The target is a DeoR family transcriptional regulator from a Chloroflexota bacterium, possibly just one domain of it.

Target sequence: MNFIHEQFRERTSATDIRRRHLVLDLTSASTPVPIGSVRRISPRMAEAYAGKSDKTIQRDLNELERMDLIERLPKGVQVRRERLRAFLPGRRPA

Starting antibody Fv, numbered sequentially along each chain: VH: EVQLVESGGGLVQPGGSLRLSCAASGYTDDYSKIHWVRQAPGKGLEWVGYNWADDGFTNYNEKFKGRFTISSDKSKNTAYLQMNSLRAEDTAVYYCSRLDSRTQDLYWGQGTLVTVSS VL: DIQMTQSPSSLSASVGDRVTITCRASQAISTSLAWYQQKPGKAPKLLIYSASSLQTGVPSRFSGSGSGTDFTLTISSLQPEDFATYYCQEYFSRRYTFGQGTKVEIK

All the structures and binding outcomes here come from a prediction model, and none has been measured.

The first variant pairs heavy-chain Y31E + light-chain S32K. The tyrosine lies against target K55, Q58 and R59, and the serine hydrogen-bonds to target E71. Binding-wise, the variant is predicted to be severely impaired. The model cannot place it with confidence, so we have no new contacts to read. Both charges look complementary on paper, but they may be a poor trade for a broad ring and a compact hydrogen bond. The edits cannot be judged separately, and the starting sequence remains the working design.

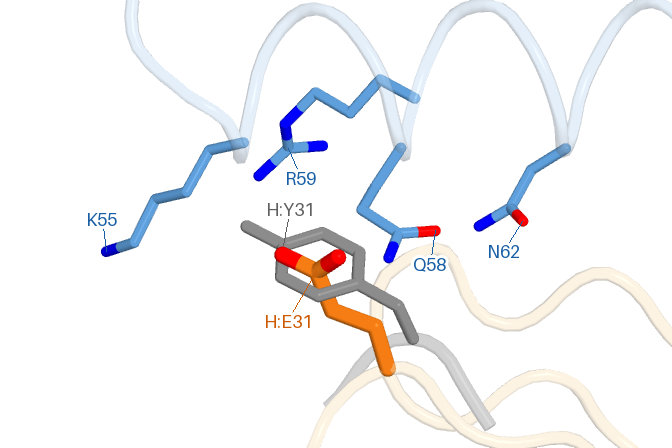
Heavy-chain Y31E overlaid on the earlier pose near target K55, Q58, R59 and N62, with the old side chain gray, the new one orange and target residues blue. Here and below, any dashes link polar atoms that lie close in one sampled model; the description keeps to bonds found in a majority of the models.

Heavy-chain D55W replaces an aspartate in CDR-H2 that forms a salt bridge with target R66. Predicted binding deteriorates sharply, and no reliable pose emerges. Tryptophan can stack on arginine, but here it removes a charge pair and adds considerable bulk, and either could be the trouble. D55 stays.

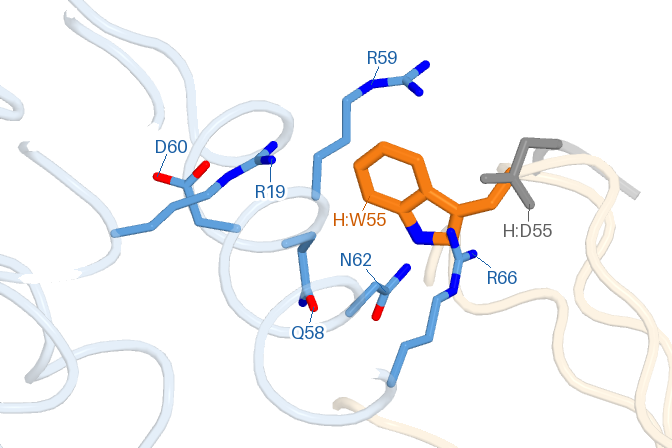
Heavy-chain D55W overlaid on the earlier pose, with target residues including R59, N62 and R66.

In CDR-L3, light-chain F92 rests against target E82 and hydrogen-bonds through its backbone to target R80. After F92M, computed affinity stands far below that of the working design, and the complex is too uncertain to interpret. Methionine could make the same backbone bond, so I suspect the flat, rigid ring is what it fails to replace.

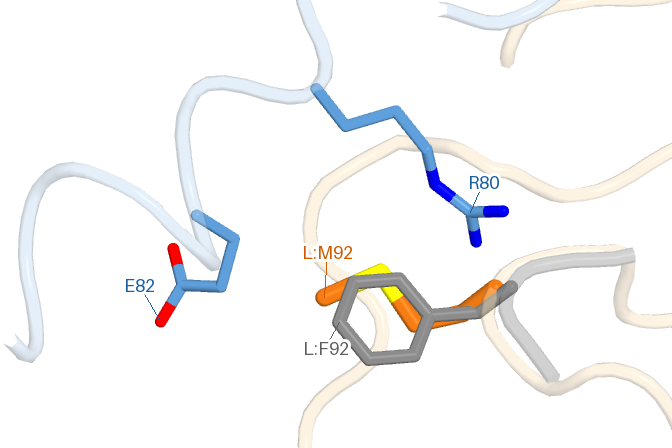
Light-chain F92M with target R80 and E82.

Next comes heavy-chain W52R + R102W. W52 covers target N62, E65 and R66, while R102, in CDR-H3, only grazes target I35 and Q58. This variant is predicted to bind better, and it becomes the working design. R52 still touches N62 and adds a salt bridge to E65, and W102 settles against target D54 and Q58. Nearby, heavy-chain D54, L99 and Q104 gain packing on target R59, L73 and I35, respectively. Either the new charge pair or the extra buried surface could explain the gain, so the credit goes to the pair.

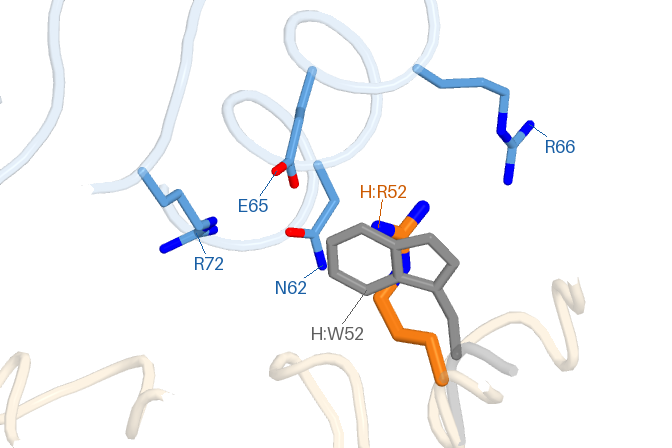
Heavy-chain W52R with target N62, E65, R66 and R72.

Light-chain R94Y changes an arginine that pairs with target D68 and hydrogen-bonds to the backbone of target E65, while sitting close to the like charge of target R80. Modelled binding falls steeply, with no trustworthy pose. Tyrosine would relieve any repulsion from R80, but it cannot make the salt bridge, which probably matters more. R94 is retained.

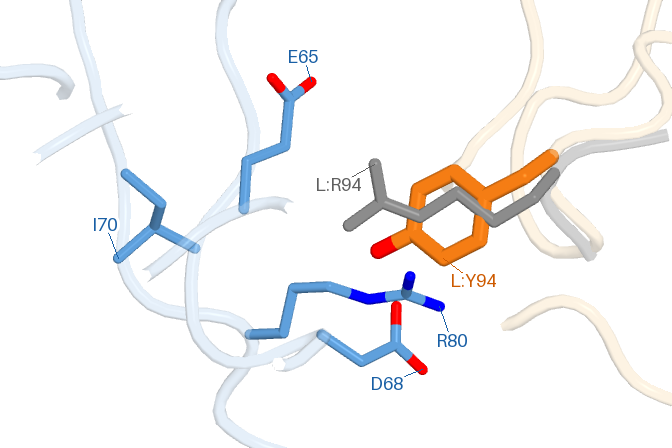
Light-chain R94Y overlaid on the earlier pose beside target E65, D68, I70 and R80.

Heavy-chain Q104 touches target I35 and P74 and hydrogen-bonds to the backbone of target L73. With Q104L, expected affinity stands below that of the working design. The leucine packs against I35, R72, P74 and G76, but the hydrogen bond is gone. Among other small rearrangements, light-chain F92 loses contact with target E82. Even in these fairly hydrophobic surroundings, an amide that satisfies the target's backbone seems worth more than extra packing, and glutamine stays.

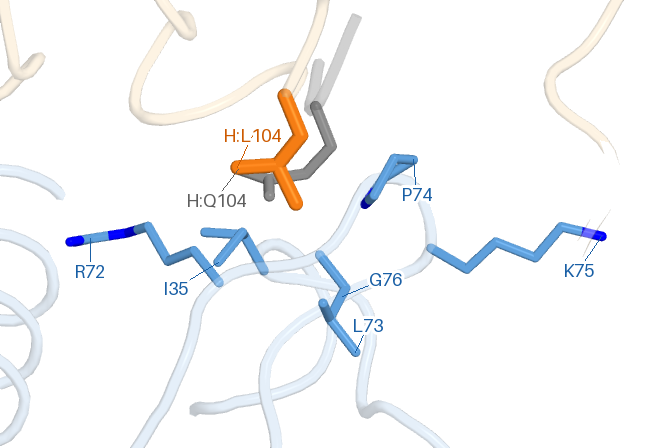
Heavy-chain Q104L among target I35, R72, L73, P74, K75 and G76.

Light-chain F92W returns to the phenylalanine that lies on target E82 and bonds through its backbone to target R80. Binding-wise, the prediction is improved, and the edit joins the working design. Tryptophan keeps the backbone bond and spreads across R80, E82 and R83. These long charged side chains offer methylene and guanidinium surfaces that suit a broad ring. Together with the methionine result, this suggests a preference for aromatic area.

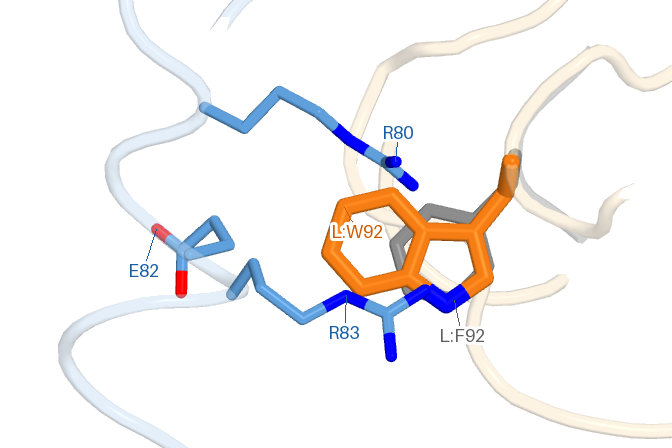
Light-chain F92W with target R80, E82 and R83.

Heavy-chain L99M + W102R alters a leucine that contacts target R72 and L73, and puts the original arginine back in place of the tryptophan on target D54 and Q58. Predicted binding remains comparable, so the working design is unchanged. M99 keeps the leucine's partners and reaches P74, R102 again only brushes I35 and Q58, and the salt bridge from heavy-chain D55 to target R66 drops out. The methionine may offset a loss at 102, or both edits may be nearly neutral. In either case, W102 is dispensable in this combination.

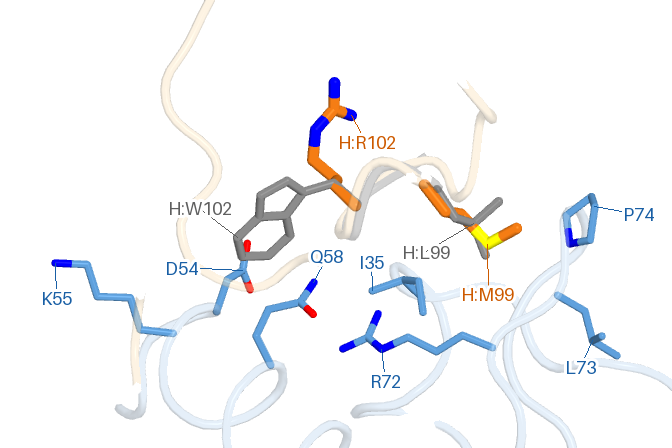
Heavy-chain L99M + W102R with target I35, D54, Q58, R72, L73 and P74.

Heavy-chain D55R + light-chain W92I changes both the aspartate paired with target R66 and the tryptophan on target R80, E82 and R83. Computed affinity ends up far below that of the working design, without a credible pose. One edit would set a positive charge against R66, and the other removes the ring. Both agree with the earlier losses at these positions, though this variant cannot apportion the blame.

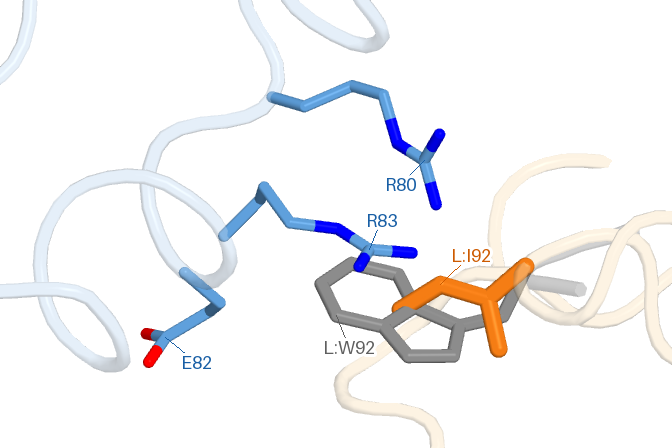
Light-chain W92I overlaid on the earlier pose beside target R80, E82 and R83.

Heavy-chain L99V shortens the side chain that lies on target R72 and L73. The variant is predicted to be badly impaired and is dropped. Valine makes no consistent contact with the target, and heavy-chain R52 and D55 lose their salt bridges to target E65 and R66. Leucine and methionine both reach the target's strand, so the shorter, β-branched valine may simply fall short, with effects that spread to CDR-H2.

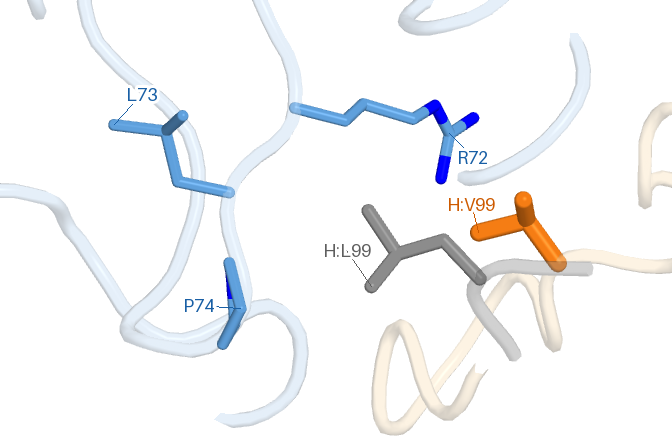
Heavy-chain L99V with target R72, L73 and P74.

Heavy-chain R52D reverses the charge of a residue that touches target N62 and pairs with target E65, but also lies near target R66. Modelled binding deteriorates greatly. The aspartate does form a salt bridge with R66 and a hydrogen bond with N62, yet the pose shifts. Heavy-chain Y31 loses its hold on target R59 and N62, and heavy-chain L99 comes off target L73. Perhaps so short a side chain can reach its partners only by pulling the antibody out of register. R52 stays.

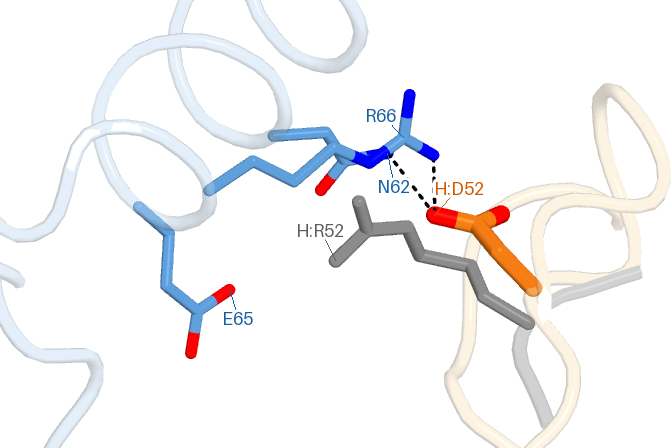
Heavy-chain R52D with target N62, E65 and R66.

Heavy-chain R52E makes the same charge reversal with one more methylene, again giving up the arginine that touches target N62 and pairs with E65. Expected affinity stands about level with that of the working design, which keeps its arginine. The glutamate pairs with target R66 and now has E65 as its like-charged neighbor. Heavy-chain S101 gains a hydrogen bond to target Q58, while heavy-chain L99 loses its packing on target R72 and L73, so that packing is not essential in every context. With opposite charges side by side on the target helix, position 52 can apparently take either sign, given enough reach.

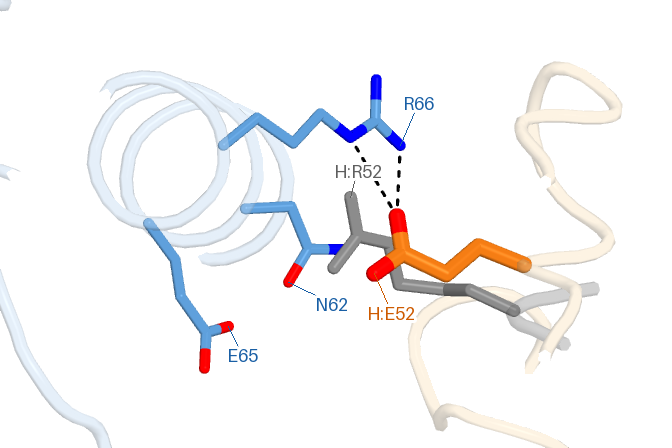
Heavy-chain R52E with target N62, E65 and R66.

Light-chain S50F enlarges a CDR-L2 serine that makes only glancing contact with target L73 and Q78. Binding-wise, the prediction is much worse, and the model settles on no convincing complex. There may be no room for a ring here, although the serine's sparse contacts do not establish the cause. The serine is kept.

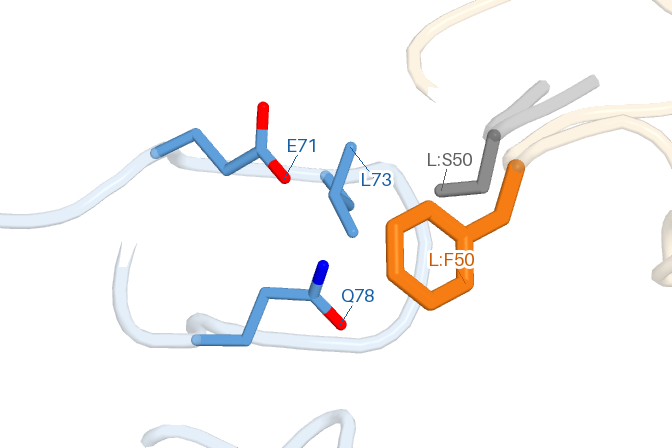
Light-chain S50F with target E71, L73 and Q78.

Heavy-chain Y31R + R52H edits two residues facing the same target helix. Y31 lies along K55, Q58 and R59 and bonds through its backbone to N62, while R52 touches N62 and pairs with E65. Predicted binding deteriorates drastically, leaving no dependable pose. An arginine at 31 would face two positive residues, and a shorter, mostly neutral histidine is unlikely to preserve the salt bridge. Either could be responsible, and neither is carried forward.

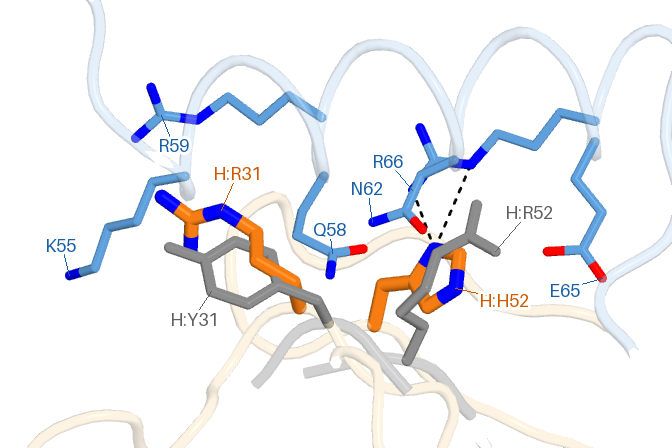
Heavy-chain Y31R + R52H with target K55, Q58, R59, N62, E65 and R66.

Heavy-chain F57W enlarges a CDR-H2 ring that rests on target R66. Computed affinity rises above that of the working design, and the edit is adopted. The indole covers E65 as well as R66. Heavy-chain D54 trades its packing on target R59 for a hydrogen bond to target N62, and heavy-chain R52 now has target R72, rather than R66, as its like-charged neighbor. As at light-chain 92, a wider aromatic face over long charged side chains is the likely benefit.

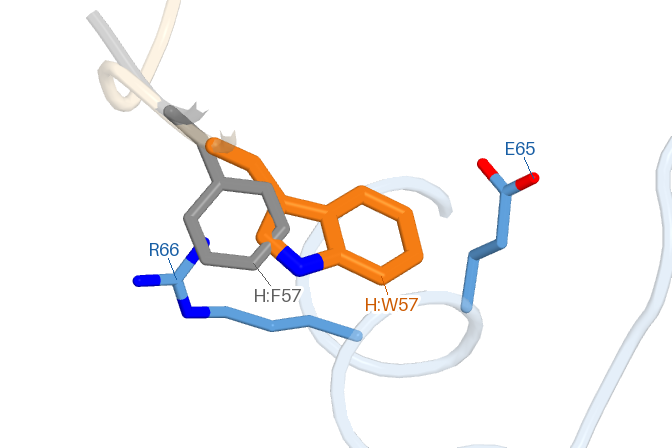
Heavy-chain F57W with target E65 and R66.

Light-chain Y91H replaces a CDR-L3 tyrosine that contacts target L73. Binding is predicted to be essentially unchanged, and the working design keeps tyrosine. The histidine hydrogen-bonds to target E71, while light-chain S32 loses its own bond to that residue. Heavy-chain Q104 also moves its hydrogen bond from the backbone of target L73 to that of I35. The interface seems to exchange interactions with little net gain.

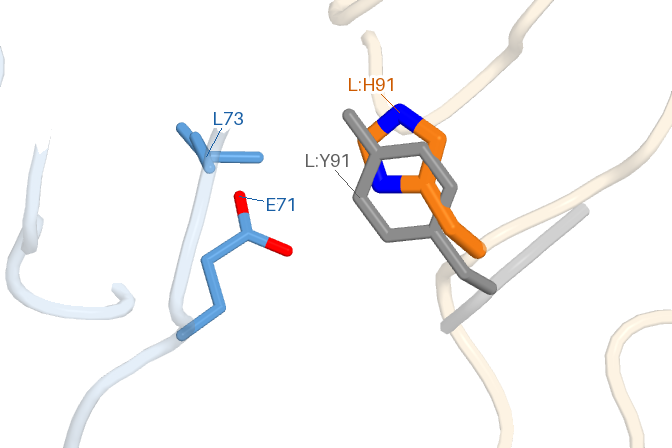
Light-chain Y91H with target E71 and L73.

The best design overall carries heavy-chain W52R + F57W + R102W and light-chain F92W. It is predicted to bind far better than the starting antibody, and its interface is modelled with confidence.

Final sequence: VH: EVQLVESGGGLVQPGGSLRLSCAASGYTDDYSKIHWVRQAPGKGLEWVGYNRADDGWTNYNEKFKGRFTISSDKSKNTAYLQMNSLRAEDTAVYYCSRLDSWTQDLYWGQGTLVTVSS VL: DIQMTQSPSSLSASVGDRVTITCRASQAISTSLAWYQQKPGKAPKLLIYSASSLQTGVPSRFSGSGSGTDFTLTISSLQPEDFATYYCQEYWSRRYTFGQGTKVEIK

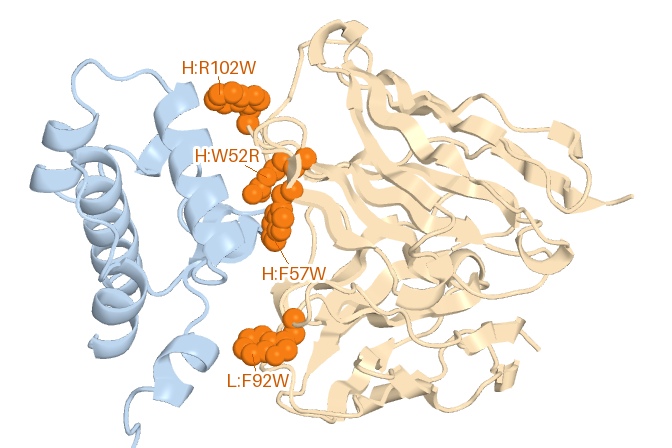
The whole final complex, with the target pale blue, the antibody pale orange and the side chains that differ from the start as orange spheres.

For this target, the predictions favor broad aromatic faces laid over long charged side chains. The clearest cases are tryptophan at light-chain 92, on target R80, E82 and R83, and at heavy-chain 57, on target E65 and R66. Heavy-chain Y31 and W102 cover the helix around target Q58, though neither was edited alone.

They also favor well-placed polar partners: heavy-chain D55 for target R66, light-chain R94 for target D68, and heavy-chain Q104 for the backbone of target L73. Target E65 pairs with heavy-chain K33 and R52, and glutamate does about as well at 52 by turning to R66. Along the target strand, heavy-chain 99 appears to need the reach of leucine or perhaps methionine, while light-chain 91 accepts tyrosine or histidine.

The changes to avoid are short side chains at heavy-chain 52 and 99, a bulky ring at light-chain 50, losing the ring at light-chain 92, and giving up the polar groups at heavy-chain 55 and 104 or light-chain 94 for extra packing.